Interviewer: The target is a bacterial AMMECR1 domain-containing protein: MNLTDEEKIELLRIARRSITSVVNGGELPEVMPSTENLKTPCGAFVTITINDNLRGCIGYVEAVKPLAETVNEVAAKAALEDPRFPPVEPYEVENLEIEISVLSPLRPVKSVDEIKIGEHGIMIKKGWRRGLLLPQVAIEHNLTRDEFLEHTCLKAGLPPDCWKSEGTEIYIFSAIIFKESDFKQKMSEKL

The starting minibinder is: MKVLSIEQKVVFDIDEEGYEILKQYSKVIFEDKNGKKYVYYNFFYSKPDKNPFILFDPYGFKEL

The two are predicted to dock like this:
């Protein structure tokens, strides 16, 4: 799926409205997506930071809801329901930066040779254990393909060599990642 | 790389609609070849009896 800048801006505005409403004690807003892309089922993550420090990150991996609805819901959950952090307070809202990651459908691989570092993220699944790493993690840490697989096993709470084991499923995906600061001038208009 | 610890917690809960929700948490501490230590945190929620969804942090490790 390819998103236009206007579609990315709309998703960011949905996320900010959602967070602002629920943090101030309101209801989750209704979303009225303007394009077919925004109505298409997609996995997505909303990440919030304050001064470049993680403040919350929640998302759906699987494409079970329209993209705009997913972003609306997970933005609220990132602000209120991330178990690593207390709920976001009203005074914090203006200091948040919002980032959205939109995932392509997860695709199982038969061979790890299909994995392209810098293009693909990985999800590893074994039994009830799952771990997922975004494509940029491998680039940021200069990981080889095998190291990226090992790290994704660790993310899942599995031994690092578990990607070689029978019963381990390996999925790949791509991600479109954008944040409010990518569109500073447009985001400040008509708030 | 050397894994120093793997901690996992599983909680079964009931959502507001009465469906089972599985909550999984993990913390993995590992060290690189130079002895520098790092941590992965992971959590996700799923509903085995419905279209499951996964909520988790997809970002990489952090220094200890």
């Amino acid at each position: 799926m390819n998103l236009t800048d206007e579609e990315k801006i709309e998703l960011l505005r949905i996320a900010r409205r959602s967070i602002t409403s629920v943090v101030n004690g309101g209801e989750l807003p209704e979303v009225m997506p303007s394009t077919e892309n925004l109505k298409t089922p997609c996995g997505a993550f909303v990440t919030i930071t304050i001064n470049d420090n993680l403040r919350g990150c929640i998302g759906y991996v699987e494409a079970v809801k329209p993209l705009a609805e997913t972003v609306n819901e997970v933005a609220a959950k990132a602000a209120l329901e991330d178990p690593r952090f207390p709920p976001v307070e009203p005074y914090e809202v203006e200091n948040l930066e919002i980032e959205i990651s939109v995932l392509s459908p997860l695709r199982p691989v038969k061979s790890v040779d299909e994995i392209k570092i810098g293009e693909h993220g990985i999800m590893i699944k074994k039994g009830w254990r799952r771990g997922l790493l975004l494509p940029q993690v491998a680039i940021e840490h200069n990981l080889t393909r095998d190291e990226f697989l090992e790290h994704t096993c660790l993310k899942a709470g599995l031994p690092p060599d578990c990607w070689k084991s029978e019963g381990t499923e390996i999925y790949i995906f791509s991600a479109i990642i954008f944040k409010e600061s990518d569109f500073k001038q447009k985001m400040s208009e008509k708030l | 790389m050397k894994v120093l610890s793997i901690e996992q917690k599983v909680v079964f809960d009931i959502d507001e609609e009465g469906y089972e929700i599985l909550k999984q948490y993990s913390k993995v501490i590992f060290e690189d070849k130079n002895g520098k230590k790092y941590v992965y945190y992971n959590f996700f929620y799923s509903k085995p009896d419905k279209n499951p969804f996964i909520l988790f942090d997809p970002y990489g490790f952090k220094e200890l």

Designer: All structures and binding effects here are computed estimates that only experiments could confirm.

Interviewer: The binder's loop residue Pro58 contacts target Phe45, Cys57 and Leu134. Hypothetically, would Pro58Leu make binding worse or better?

Designer: Neither, in the prediction. Leucine keeps those contacts but loses a backbone hydrogen bond to Leu134. Either nonpolar side chain seems adequate here, and the starting design remains the current lead.

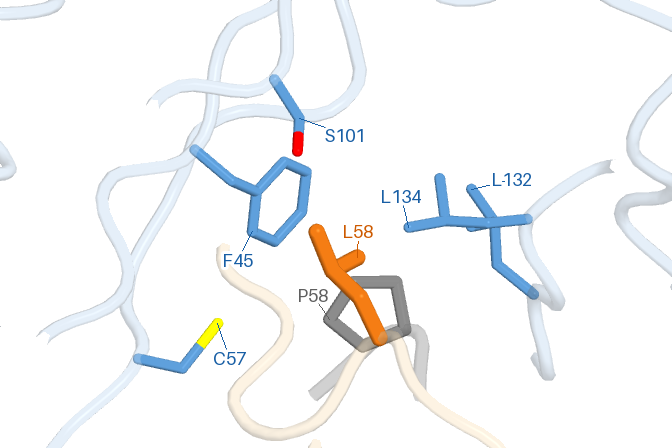
Pro58Leu near target Phe45, Cys57 and Leu134, with the old side chain gray, the new orange and target residues blue. Throughout, dashed lines are the polar contacts of just the one model drawn; the text goes by what most predictions agree on, which may be fewer bonds.

Interviewer: Binder Phe56 rests against target Phe45, Val61 and Leu132, while binder Lys62 has no steady contact. Does Phe56Tyr with Lys62Leu outperform the current lead?

Designer: No, it is predicted to underperform. Tyr56 loses Val61, and Leu62 finds no lasting partner. A hydroxyl may suit these nonpolar surroundings poorly, but either mutation could be responsible.

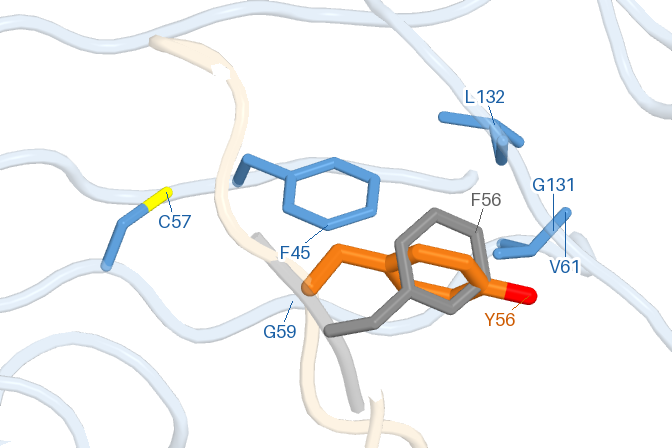
Phe56Tyr near target Phe45, Val61 and Leu132.

Interviewer: Binder Leu55 touches target Ile58 and Tyr60, and binder Phe61 touches His141 and His151. Is the binder worse after Leu55Tyr and Phe61Pro?

Designer: No, it is predicted to bind better and becomes the current lead. Tyr55 lies against target Phe45 and Val61 and forms a backbone hydrogen bond with Gly59, while Pro61 retains only His141. Better strand pairing may help, though the credit can't be divided.

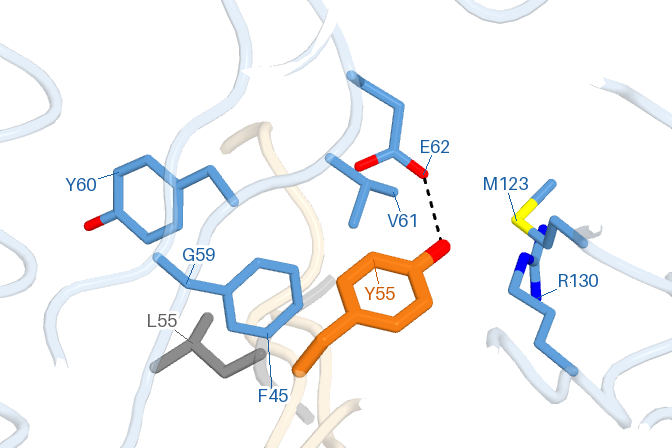
Leu55Tyr near target Phe45, Gly59 and Val61.

Interviewer: Binder Pro58 now contacts target Phe45 and Leu134. Tell me whether Pro58Leu affects binding in this setting.

Designer: It seems to: predicted binding weakens. Leucine keeps the backbone bond to Leu134 and adds Leu132, so contacts don't explain it. Perhaps this version of the loop depends more on proline's rigidity.

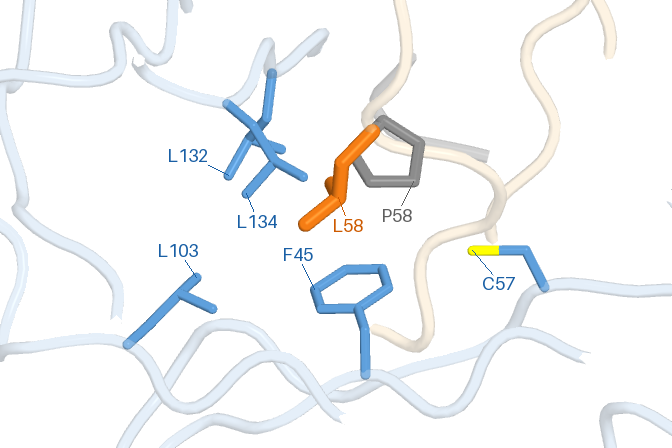
Pro58Leu near target Phe45, Leu132 and Leu134.

Interviewer: In the current lead, binder Phe56 sits against target Ile58, Asp82 and Pro83. Would Phe56Tyr together with Pro58Leu, beside target Phe45 and Leu134, make binding worse or better?

Designer: Worse, by prediction. Tyr56 moves to a patch including target Phe45, Val61 and Leu132, and Leu58 loses the backbone bond to Leu134. Pro58Leu is unfavorable alone, so tyrosine's share is unclear.

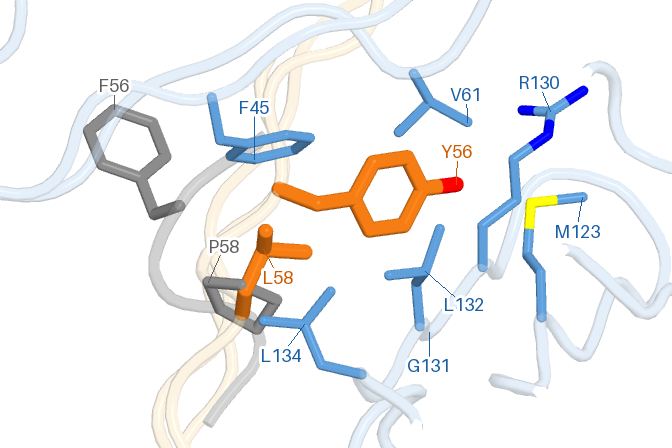
Phe56Tyr and Pro58Leu near target Phe45, Val61, Leu132 and Leu134.

Interviewer: Val28, on the binder's second strand, touches target Leu154. Is it correct that Val28Thr outperforms the current lead?

Designer: No, predicted performance is on par, so valine stays. Threonine, similar in shape, keeps the contact and hydrogen-bonds to Leu154's backbone. That bond may merely repay the cost of taking a hydroxyl out of water.

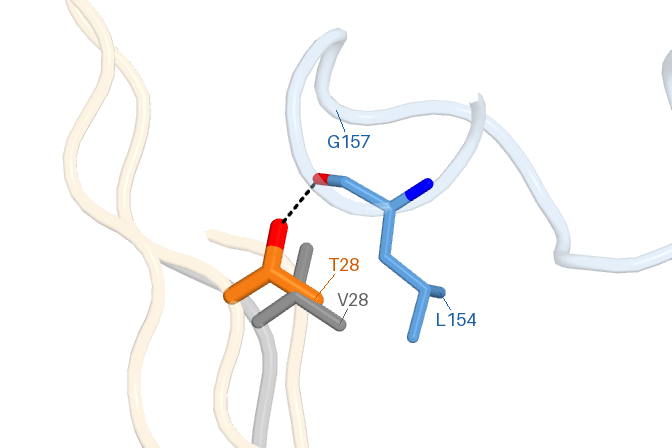
Val28Thr near target Leu154 and Gly157.

Interviewer: Binder Phe53 touches target Arg130, and binder Tyr59 hydrogen-bonds to Thr47 and Glu99. Is binding worse after Phe53Tyr and Tyr59Phe?

Designer: No, it is modelled as about the same, and neither is kept. Tyr53 still meets Arg130. Phe59 gives up the hydroxyl's bonds but contacts target Thr47, Cys57 and Leu134 and makes a backbone bond to Lys155, which may compensate.

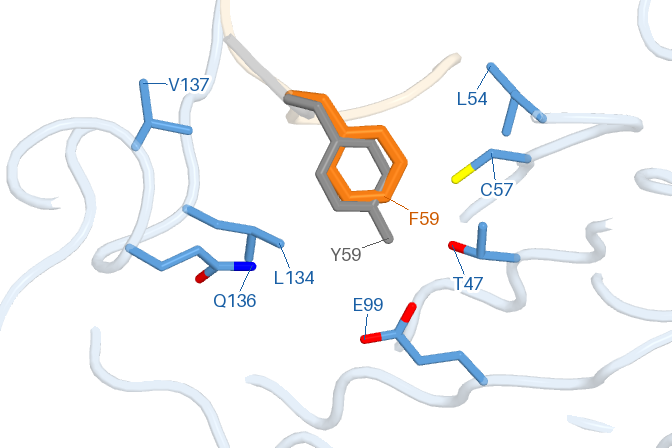
Tyr59Phe near target Thr47, Cys57, Glu99 and Leu134.

Interviewer: Tyr41, on the binder's third strand, makes a backbone hydrogen bond to target Lys155. Does Tyr41Arg affect binding?

Designer: It doesn't appear to in the prediction, so tyrosine stays. Arginine preserves the bond, which presumably depends little on the side chain.

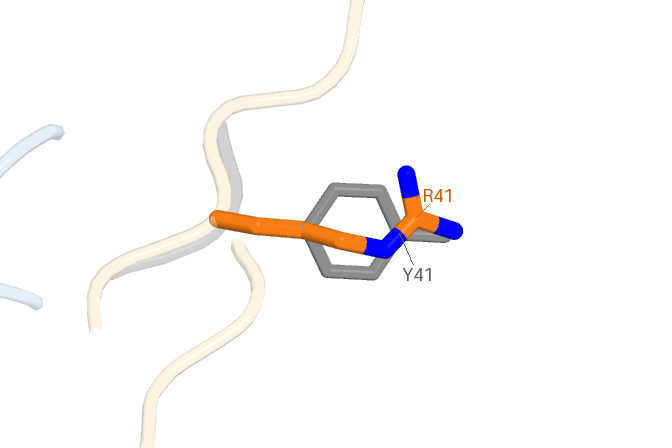
Tyr41Arg, with no target residue close enough to draw.

Interviewer: Binder Phe43 touches target Pro83, and binder Tyr55 meets Phe45, Gly59 and Val61. Would Phe43Leu with Tyr55Asn make things worse or better?

Designer: Neither, as computed, and the current lead stands. Leu43 keeps Pro83, while Asn55 trades tyrosine's partners for target Ile58. A new hydrogen bond from binder Ser46 to target Arg130 may offset the losses. Tyrosine therefore doesn't look indispensable here.

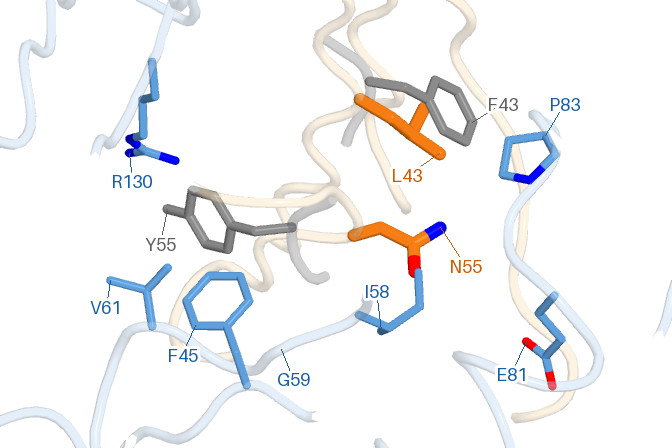
Tyr55Asn and Phe43Leu near target Ile58, Gly59 and Pro83.

Interviewer: Pro52, on the binder's fourth strand, contacts target Tyr60, Val64 and Lys65. Does Pro52Glu outperform the current lead?

Designer: Yes, it is predicted to, and it takes over as the current lead. Glutamate only grazes Tyr60, but binder Pro58 gains target Leu132 and binder Tyr59 gains Cys57. Proline fits strands poorly, so removing it may let this stretch settle against the target.

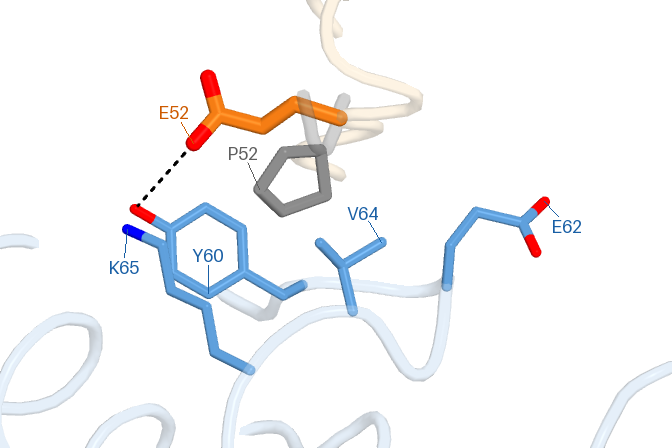
Pro52Glu near target Tyr60, Val64 and Lys65.

Interviewer: Binder Pro58 now touches target Phe45, Leu132 and Leu134, and binder Tyr59 hydrogen-bonds to Thr47. Is the binder worse after Pro58Leu and Tyr59Phe?

Designer: Yes, it is expected to bind worse. Leu58 loses the backbone bond to Leu134, and Phe59 loses the hydrogen bond to Thr47. Binder Phe53 also loses a backbone bond to target Val61, suggesting the disturbance spreads along the strand.

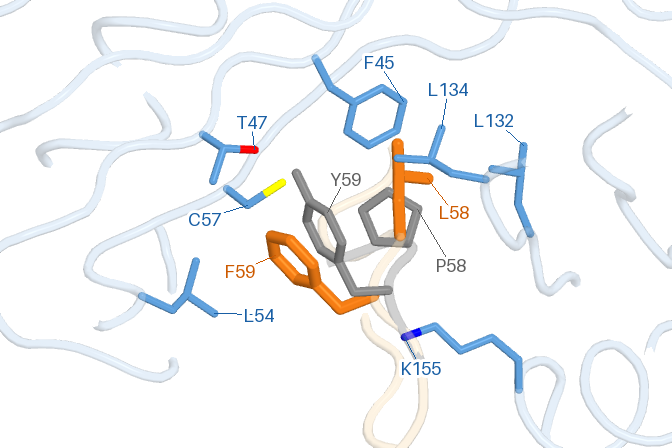
Tyr59Phe and Pro58Leu near target Phe45, Thr47 and Leu134.

Interviewer: Binder Phe53 pairs its backbone with target Val61, while binder Tyr55 hydrogen-bonds to the backbones of Gly59 and Leu132. Tell me whether Phe53Pro with Tyr55Phe affects binding.

Designer: It seems to: modelled binding weakens. Those bonds all vanish, leaving Pro53 against target Tyr60 and Phe55 against Ile58 and Gly59. Proline lacks a backbone NH and phenylalanine lacks the hydroxyl, so either could contribute.

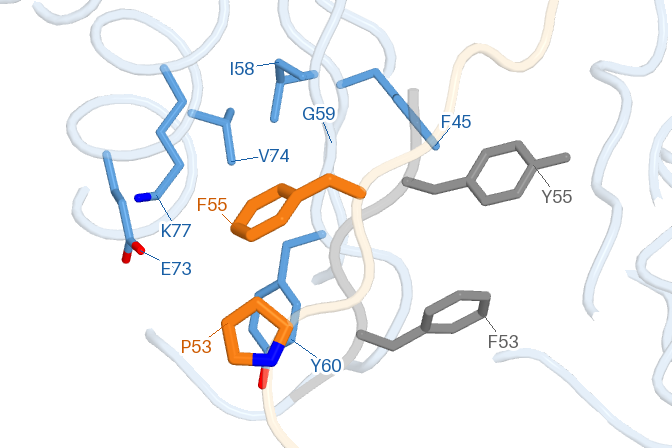
Tyr55Phe and Phe53Pro near target Ile58, Gly59 and Tyr60.

Interviewer: Would Pro58Leu alone, where the current lead meets target Phe45, Leu132 and Leu134, make binding worse or better?

Designer: Worse, the prediction says. Leucine retains proline's contacts, yet binder Phe53 loses target Val61 and Met123. Proline may help by holding the neighboring strand in place.

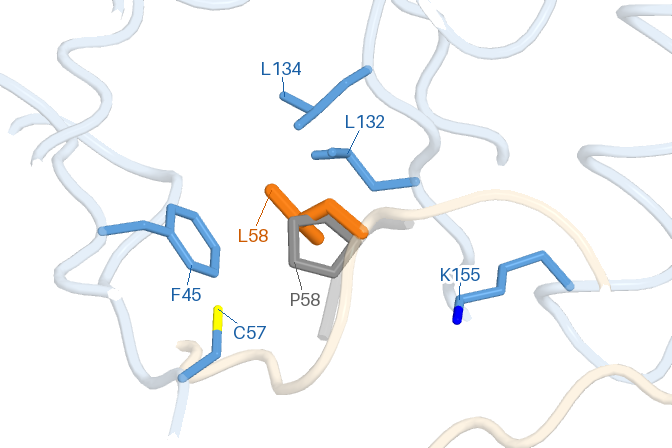
Pro58Leu near target Phe45, Leu132 and Leu134.

Interviewer: Ser26, on the binder's second strand, only brushes target Lys155, Ala156 and Gly157. Does Ser26Phe outperform the current lead?

Designer: No, it underperforms in the prediction. The ring reaches target Arg129 and Gly157, but binder Gln8 loses its packing against Arg129 and its hydrogen bond to Gly157. The added bulk probably displaces a useful neighbor.

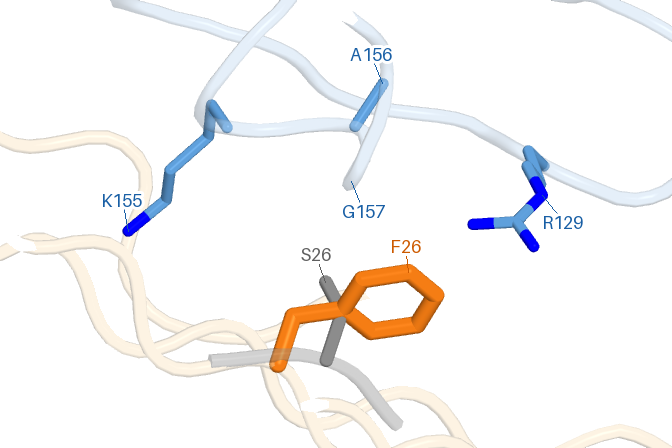
Ser26Phe near target Arg129, Lys155 and Gly157.

Interviewer: Binder Phe56 still contacts target Ile58, Asp82 and Pro83, and binder Pro58 contacts Phe45, Leu132 and Leu134. Is the current lead worse after Phe56Tyr and Pro58Leu?

Designer: Yes, predicted binding is weaker. Both positions keep their partners, but binder Phe53 again loses target Val61, and binder Glu52 approaches the like-charged target Glu73. Pro58Leu alone could account for the decline.

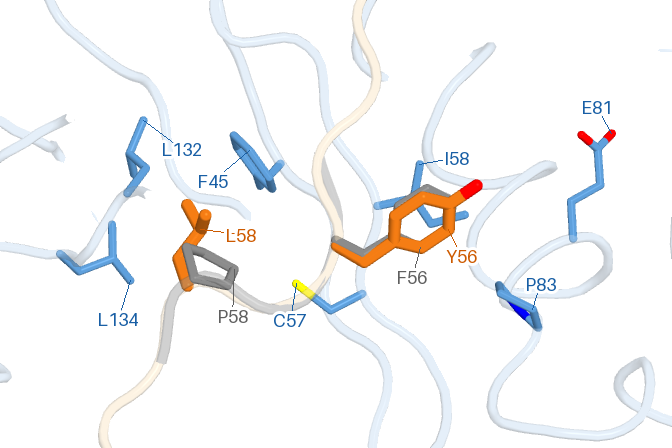
Pro58Leu and Phe56Tyr near target Phe45, Ile58, Pro83 and Leu134.

Interviewer: The binder's loop residue Gly60 makes only glancing contact with target Val137 and His141. Does Gly60Leu affect binding?

Designer: It seems to: predicted binding weakens sharply. Leucine presses against target Val137, Glu140 and His141, while binder Phe53 loses Val61 and Met123. The loop probably needs glycine's small size or its unusual backbone freedom.

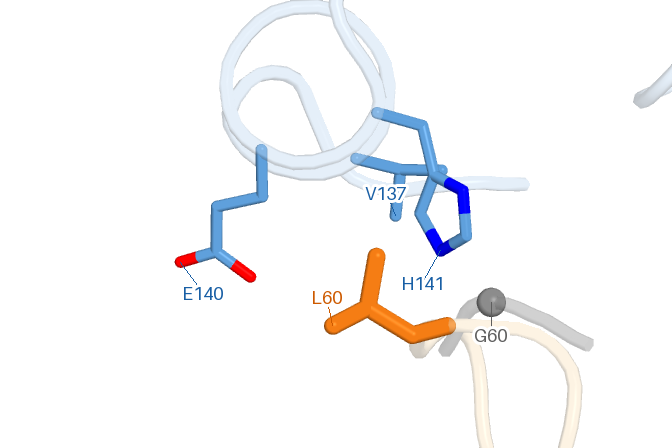
Gly60Leu near target Val137, Glu140 and His141.

Interviewer: Which design is best overall?

Designer: The one carrying Pro52Glu, Leu55Tyr and Phe61Pro, which is predicted to bind far better than the start: MKVLSIEQKVVFDIDEEGYEILKQYSKVIFEDKNGKKYVYYNFFYSKPDKNEFIYFDPYGPKEL

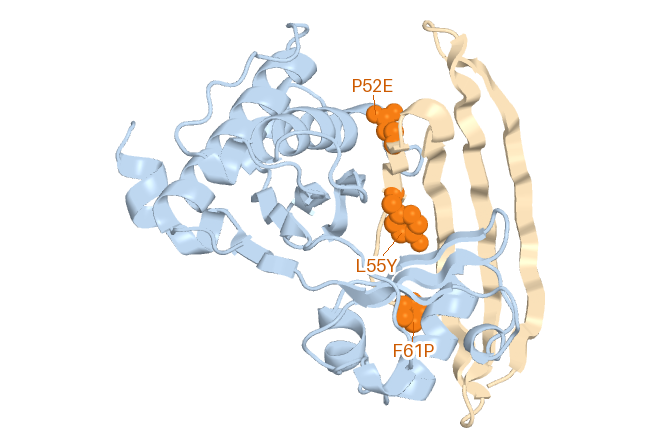
The final complex, with the target pale blue, the binder pale orange and side chains that differ from the start as orange spheres.

Interviewer: What does this target want from a binder?

Designer: The predictions favor a strand pairing with target Gly59 and Val61, with aromatics at binder positions 53, 55 and 56, although the need for tyrosine at 55 is unproven. In the following loop, they favor rigid Pro58 against target Phe45, Leu132 and Leu134, an aromatic at 59, and glycine at 60. Binder Asp57 forms a salt bridge with target Arg84, and binder Phe30 and Tyr40 cover target His151 and Leu154, though none of those three is varied here.

Binder positions 28 and 41 tolerate the replacements tried. The predictions argue against proline at 52 and possibly 53, leucine at 58 in the improved designs, and bulk at 26 or especially 60. An extra contact appears to be worth little when it unsettles the backbone pairing or the neighbors already in place.